# Ranking nanobody variants against a DUF309 protein

A tryptophan sits on a helix of our target, a DUF309 domain-containing protein from Thermodesulfobacteriota, with a leucine beside it and histidines and glutamates close by. This part greasy, part polar surface is the site for a 117-residue nanobody. Every structure and outcome here comes from a model's prediction, and none from an experiment.

Target sequence: MMSDDRSPIPGAERSDPTAPLRFEPFQDRPSRDIRNTLSEALAQAITSGGAEPFEQAAARLRLEHPADIYRDYIADRLARYRRALAAISLGITDPLRQGMVLWNERLFFEVHEVLEHAWLQADGRRKLLLQALIRAAGVYIKLEFGYDRQAAKMAGRAREVLATSGDLLRDYFDPADLLAALATLDPVPPQLGPGPDIRHD

Starting nanobody: QWQLVESGGGLVQAGGSLRLSCTASGFISDDTSIGWYRQTAGNEREWVAFIGVYGRTFYADSVKGRFTISRDNAKNTVYLQMNSLKPEDTAVYYCAAYSEITELESWGQGTPVTVSS

Folding the sequences together gives this model.
């Protein structure tokens, strides 16, 4: 049985009622719903080529969840989603390269979700590439919310898969920097590149 | 390692419904992904449905709109609700548990489903 080794913050005392709650999708239902709804809307936006799905979802979520912790998360994700969609709309259709754009915006949950769907449908070498990035994204999903012990455990397996997939990754990025970041649990992961750049020769 | 037990298979008429269950011997947590697969004689296992560690669901095109995967953590169980069954859905159905997103930990024993024409 696998479990999160970080205890929830049970019954956190609110001696200052103006203190903000923590955005935390592993233990807070509204946080989880917001994260899941926005990421699904981003996937729809990538498919359609327009921002309407996540702009509409965010507008609805802000009405349903007025607390500052939720509003701040939604605003942060909208800014990153707009940048990511703009980059993807320049002609990036490969899910792996789309995942790299999302990774470079530090949208690790979204990387995981986009690559997981592609992984389910893939076979052979492509399935191995997708698995490597999904596991790396999973490490950073846990790090983002302070689940360092579980992230360290996952990082070991992520590094093993990346190391054996190195030749397969060469057309996308050199895994050396990512391997180094995973070895130290560097909270700032490397950019994955080069990303597709229409003006690059 | 996880021990997985499928149940709920059987004979059903075309157009009918069945609900398969996959019960784990260990605690199913948010870190566990569950997939349903099926296999006909002489073929490789085919992915059918998946519920990821973060709760999103995915379906093969052949079953989308007819099958629904769901999780009940209180019962340590994942379900596959199969509606509008077709003879082509006849197979042995297996559940698979994945830890840490994509690490396959175990398979269940399989539960046979036969859809009569």
């Amino acid at each position: 049985m696998m479990s999160d080794d970080r205890s929830p913050i049970p019954g956190a005392e609110r001696s200052d009622p103006t203190a903000p709650l923590r955005f935390e999708p592993f233990q807070d239902r509204p946080s989880r719903d917001i994260r899941n709804t926005l990421s699904e809307a981003l996937a729809q936006a990538i498919t359609s080529g327009g921002a309407e799905p996540f702009e509409q979802a965010a507008a609805r979520l802000r009405l349903e969840h007025p607390a500052d912790i939720y509003r701040d998360y939604i605003a942060d994700r909208l800014a990153r989603y707009r940048r990511a969609l703009a980059a993807i709309s320049l002609g990036i259709t490969d899910p792996l390269r789309q995942g790299m754009v999302l990774w470079n915006e530090r949208l690790f949950f979204e990387v995981h979700e986009v690559l997981e769907h592609a992984w389910l449908q893939a076979d052979g070498r492509r399935k191995l590439l997708l698995q490597a990035l999904i596991r790396a994204a999973g490490v950073y999903i846990k790090l983002e919310f302070g689940y360092d012990r579980q992230a360290a455990k996952m990082a070991g397996r992520a590094r093993e898969v990346l190391a054996t997939s190195g030749d397969l990754l060469r057309d996308y990025f050199d895994p050396a920097d990512l391997l180094a970041a995973l070895a130290t649990l560097d909270p700032v992961p490397p950019q994955l590149g080069p990303g597709p750049d229409i003006r690059h020769d | 390692q996880w021990q997985l037990v499928e149940s709920g298979g059987g004979l059903v008429q075309a157009g009918g419904s069945l609900r398969l269950s996959c019960t784990a011997s260990g605690f199913i947590s948010d870190d566990t992904s569950i997939g349903w697969y099926r296999q006909t004689a002489g073929n490789e296992r085919e992915w059918v449905a998946f519920i990821g560690v973060y709760g999103r669901t995915f379906y093969a095109d052949s079953v989308k709109g007819r099958f629904t995967i769901s999780r009940d953590n209180a019962k340590n169980t994942v379900y596959l609700q199969m509606n509008s069954l077709k003879p082509e859905d006849t197979a042995v159905y297996y559940c698979a548990a994945y830890s840490e997103i994509t690490e396959l930990e175990s398979w269940g024993q399989g539960t046979p489903v036969t859809v009569s024409s």

Residues are numbered sequentially along each chain, without an antibody numbering scheme. All mutations are in the binder, and each mutant is built from and compared with the current lead, initially the starting nanobody.

Mutant 1. Y54G removes a CDR2 ring that rests against the target's Phe26, Phe109, His112 and Ile141, at a residue whose backbone hydrogen-bonds to target Asn36. According to the prediction, it makes the binder about as good as before at holding the target. Gly54 only grazes the surface, but the nanobody shifts, bringing its Val53 against target Phe109 and its Asp31 into a salt bridge with target Arg35. These contacts may offset the missing ring. The current lead stays.

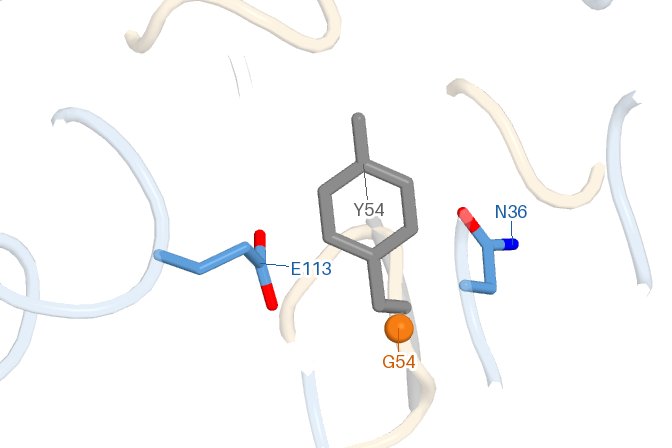
Y54G near target Asn36 and Glu113, with the old binder laid onto the new pose, the old side chain gray, the new residue orange and target residues blue. Throughout, dashed lines are the polar contacts of just the one model drawn; only those that persist from model to model count as bonds in the text.

Mutant 2. Y54Q replaces the same tyrosine, while T102D replaces a CDR3 threonine that touches target Trp119 and Ile134 and hydrogen-bonds to Gln131. The predicted classification is affinity-reducing. The pose moves, and Gln54 meets target Asn36 instead of the aromatic patch. Asp102 bonds to target His112 but lies near the negative Glu116. Lost packing and charge repulsion could both contribute.

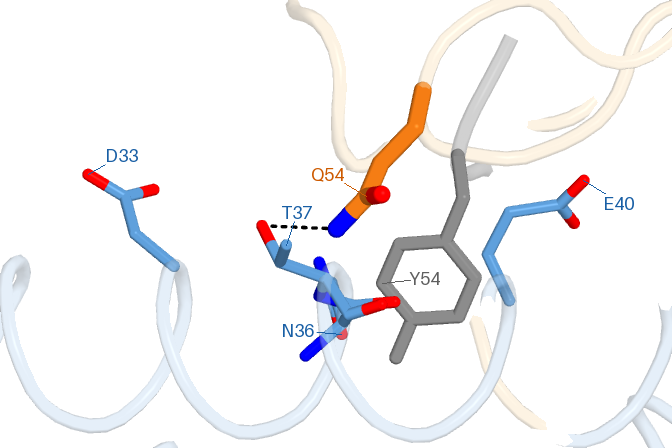
Y54Q near target Asp33, Asn36, Thr37 and Glu40, with the old binder laid onto the new pose.

Mutant 3. F58H changes a CDR2 phenylalanine lying against target Glu116, His117 and Leu120. The way I read the prediction, this is a large gain for binding. Histidine keeps those neighbors and adds hydrogen bonds to Glu116 and His117, although binder Arg56 loses its salt bridge to target Glu113. A flat ring with polar nitrogens probably suits this polar stretch of helix better than plain hydrocarbon does. This mutant becomes the current lead.

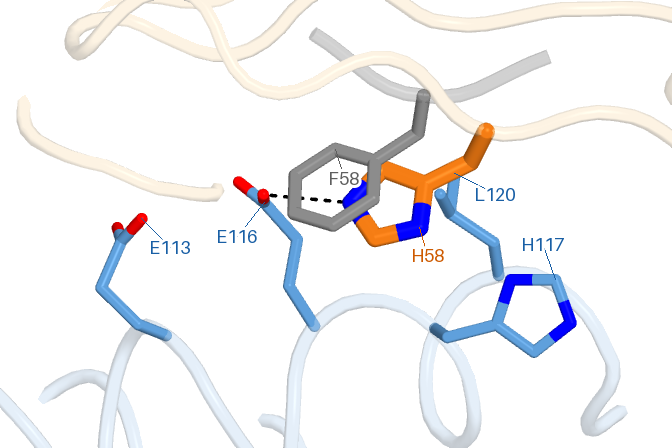
F58H beside target Glu113, Glu116, His117 and Leu120.

Mutant 4. H58L puts leucine in place of that hydrogen-bonding histidine. The binder is predicted to be worse at holding the target. Leucine touches only target His117 and its side chain cannot form hydrogen bonds, which supports the idea that polar contacts matter here. His58 stays.

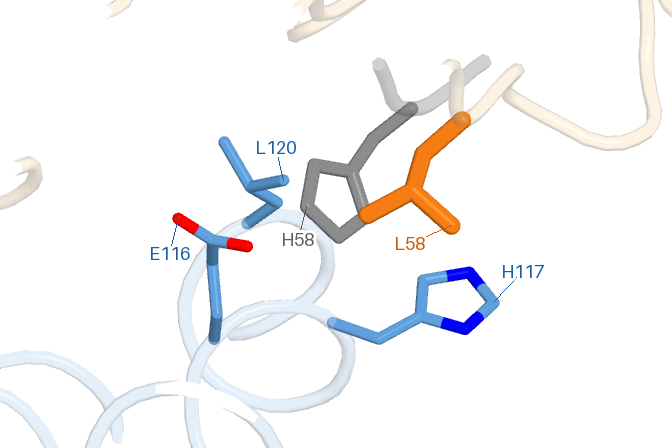
H58L beside target Glu116, His117 and Leu120.

Mutant 5. Y54F takes the hydroxyl off Tyr54, which in the current lead contacts target Phe109, His112 and Glu113. The computed verdict is strongly affinity-reducing. The ring leaves those partners for target Asn36, and binder Ile101 loses touch with target Met154. The hydroxyl may help seat the ring, though no hydrogen bond from it appears to explain so large an effect.

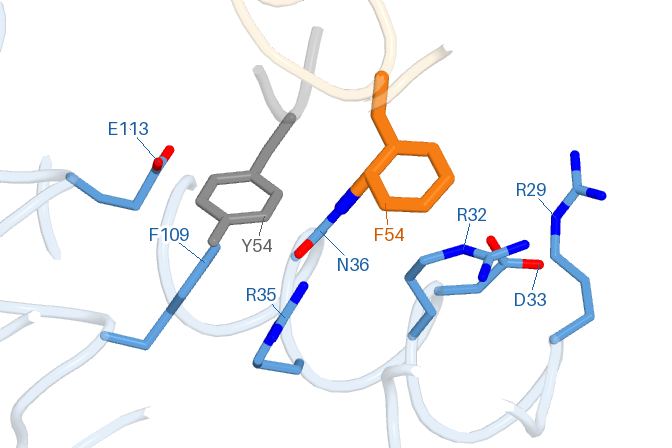
Y54F among target residues including Arg35, Asn36, Phe109 and Glu113.

Mutant 6. Y54E trades the same ring, with its contacts on target Phe109, His112 and Glu113, for a carboxylate. I see a large predicted loss for binding. The model cannot place this mutant reliably, so there are no new contacts to interpret. A negative charge near target Glu113 and Glu116 is one plausible problem.

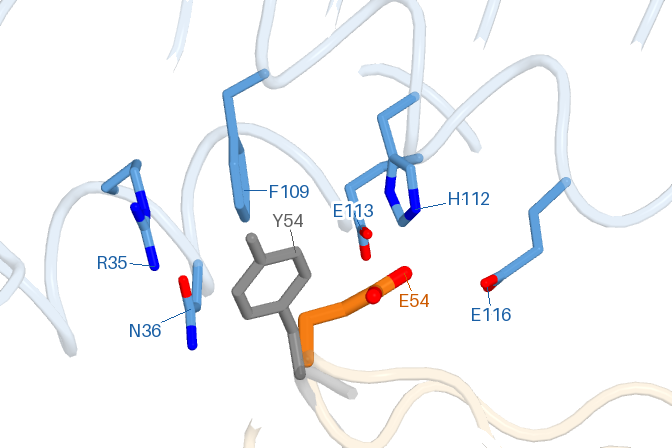
Y54E laid onto the earlier design's pose, near target Phe109, His112, Glu113 and Glu116.

Mutant 7. E103N alters a CDR3 glutamate that forms salt bridges with target Arg135 and Arg157. According to the prediction, it makes the binder better at holding the target. Asn103 hydrogen-bonds to Arg135 and leans on Arg157, while binder Glu100 gains a hydrogen bond to target His112 despite approaching Glu116. The shorter, neutral side chain may let the loop settle more comfortably, outweighing the lost salt bridges. E103N joins F58H in the current lead.

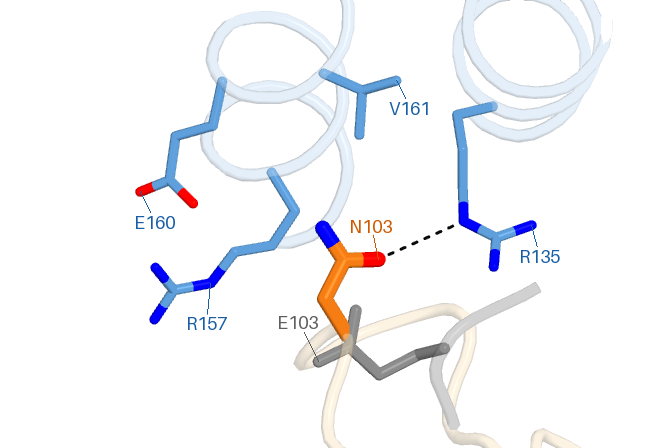
E103N with target Arg135, Arg157, Glu160 and Val161.

Mutant 8. Y54M puts a flexible chain where tyrosine now touches target Phe109, His112, Glu113 and Ile141 and bonds through its backbone to Asn36. The prediction classes it as strongly affinity-reducing. Methionine keeps only Phe109 and Ile141, and binder Glu100 loses a salt bridge to target Arg135. It seems to satisfy the greasy side of the patch while neglecting the polar side.

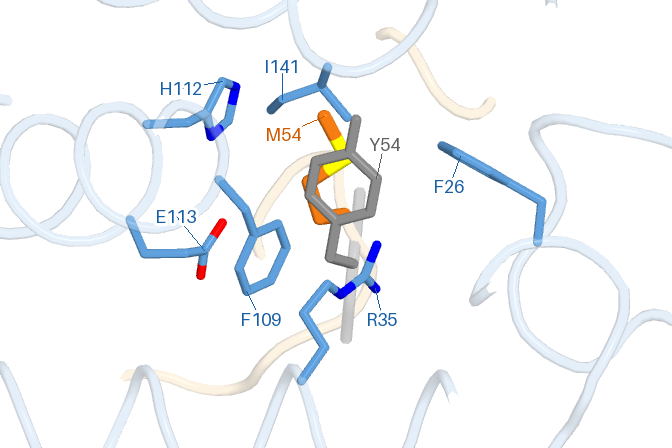
Y54M with target Phe109, His112, Glu113 and Ile141.

Mutant 9. Y54W enlarges the ring on that patch, and R56F replaces a CDR2 arginine that hydrogen-bonds to the backbone of target Glu113. As I read the model, the pair is a large loss for binding. Trp54 contacts target Phe26, Phe109, His112 and Ile141, while Phe56 lies against target Asn36, Phe109 and Glu113. Added aromatic bulk may be a poor substitute for the polar groups removed, but neither mutation can be blamed alone.

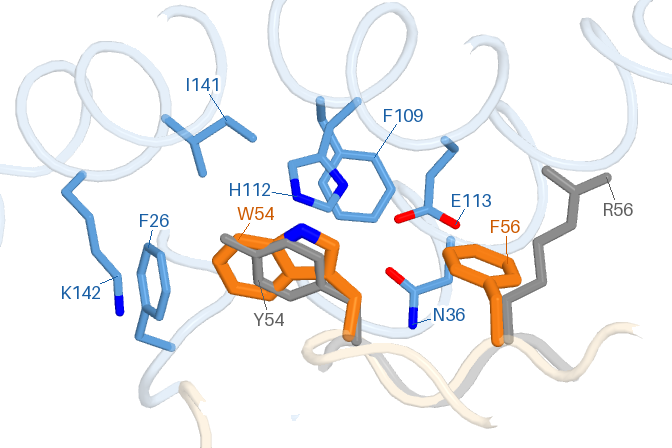
Y54W and R56F with target Phe26, Asn36, Phe109, His112, Glu113 and Ile141.

Mutant 10. T57I changes a CDR2 residue with no lasting target contact, and Y98M changes a CDR3 tyrosine that just brushes target Gln131 and Arg135. Together they are predicted to make the binder better at holding the target. Ile57 still has no regular partner and Met98 only skims target Arg135, so the contacts do not explain the gain or show which mutation supplies it. Both enter the current lead.

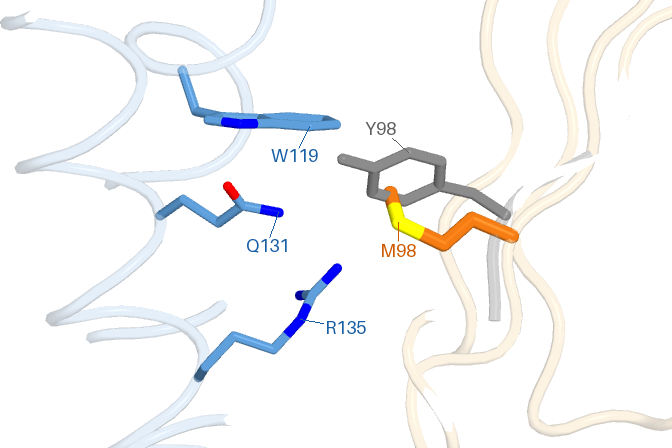
Y98M near target Trp119, Gln131 and Arg135.

Mutant 11. Y54G takes the ring away from target Phe109, His112, Glu113 and Ile141, while E100L replaces the CDR3 glutamate bonded to target His112. The computed classification is affinity-reducing. The nanobody shifts, Gly54 makes a backbone hydrogen bond to target Glu113, and Leu100 takes up target Phe26, Phe109 and Ile141. The links from binder Asp31 to target Lys142 and from binder Asn103 to target Arg135 break, so refilling the patch this way may cost more than it returns.

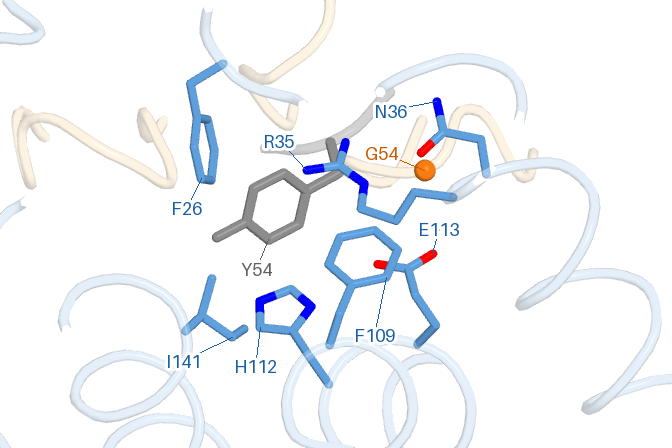
Y54G with target Phe26, Phe109, His112, Glu113 and Ile141.

Mutant 12. Y59I swaps a CDR2 tyrosine that has only glancing contact with target His117. I read the prediction as a loss for binding. Isoleucine's contact is just as faint, but binder Asp31 loses its salt bridge to target Lys142, and binder Phe50 comes off target Trp119. The effect is probably indirect, perhaps through how the loop is supported.

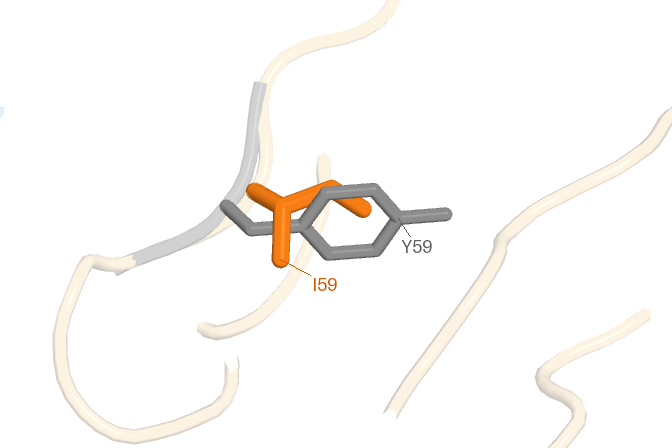
Y59I, with no target residue close enough to be drawn.

Mutant 13. H58K replaces the histidine bonded to target Glu116 and His117, and N103Q lengthens the asparagine that meets target Arg135 and Arg157. According to the prediction, the pair makes the binder far worse at holding the target. Lys58 gains a salt bridge with target Glu116 and a hydrogen bond to the Glu113 backbone, but lacks the bond to His117. Gln103 keeps target Arg135 and loses Arg157. Shape may matter more than charge pairing here, though the two effects cannot be separated.

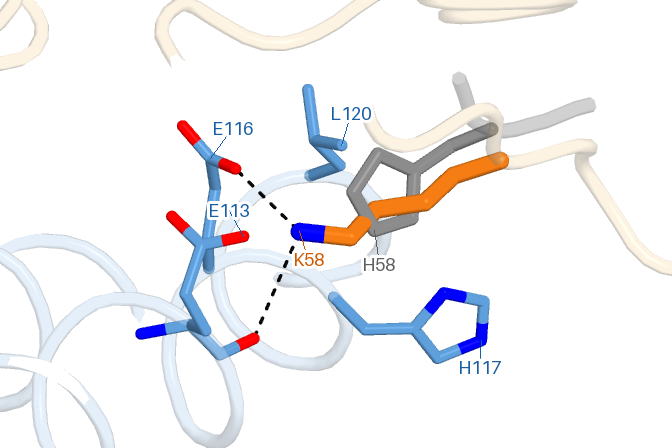
H58K beside target Glu113, Glu116, His117 and Leu120.

Mutant 14. D30G removes a CDR1 aspartate side chain that has no consistent partner on the target. It comes out affinity-neutral in the model. Glycine finds no partner either, which probably explains the indifference. The current lead keeps Asp30.

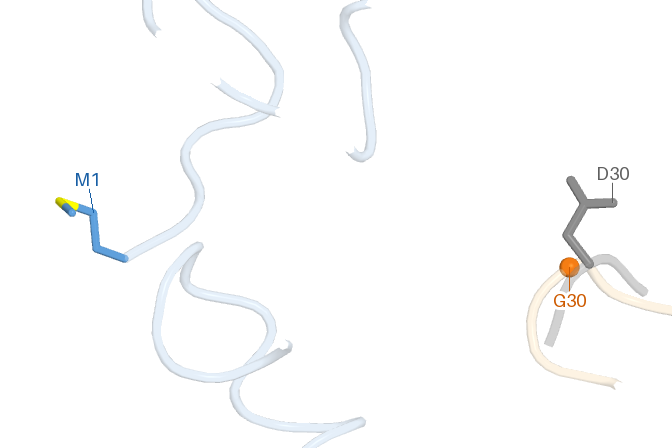
D30G with target Met1.

Mutant 15. G52Q adds a side chain to a CDR2 glycine that lightly touches target Glu116. The way I see it, this is a large predicted loss for binding. No trustworthy bound arrangement emerges. There may simply be no room for glutamine between the loop and the target helix.

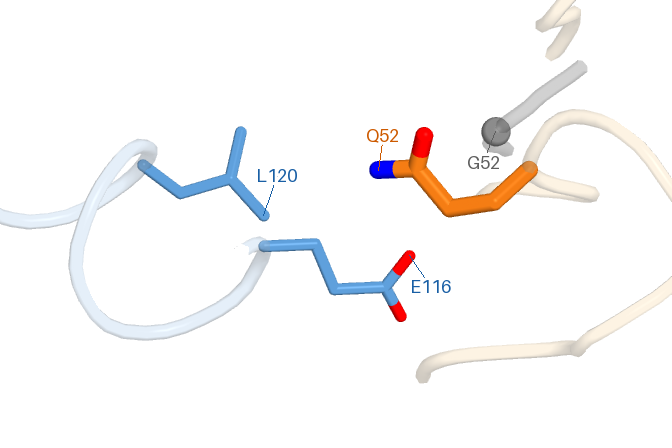
G52Q near target Glu116 and Leu120.

The best design of the series is mutant 10, which carries T57I, F58H, Y98M and E103N. It is predicted to bind far better than the start, and its interface is modelled with confidence.

Final sequence: QWQLVESGGGLVQAGGSLRLSCTASGFISDDTSIGWYRQTAGNEREWVAFIGVYGRIHYADSVKGRFTISRDNAKNTVYLQMNSLKPEDTAVYYCAAMSEITNLESWGQGTPVTVSS

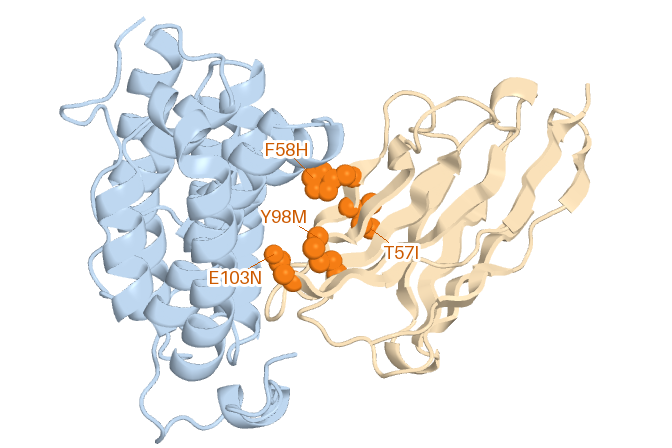
The whole final complex, with the target pale blue, the binder pale orange and the side chains that differ from the start as orange spheres.

So what does this target want from a binder? Along the target helix from His112 to Leu120, the predictions favor CDR2 rings that combine packing with polarity. Histidine is the best residue tried at binder position 58, where it bonds to target Glu116 and His117. Tyrosine at 54 spans target Phe109, His112, Glu113 and Ile141, and only glycine matches it, in the starting design and with a shifted pose. Around these, binder Trp47 and Phe50 cover target Leu120, Phe50 also meets Trp119, and binder Arg56 bonds to the target backbone.

Toward the target's basic residues, the predictions favor a short, neutral amide at binder position 103, facing target Arg135 and Arg157. The best design also pairs binder Asp31 with target Lys142, binder Glu100 with target His112, and binder Ile101 with target Met154. The binder's Ile57 and Met98 are favored as a pair, and its Tyr59 is worth keeping, although they hardly meet the target.

The predictions argue against glutamine in place of binder Gly52, leucine at 58, and an acidic or purely hydrophobic side chain at 54, even one as close to tyrosine as phenylalanine.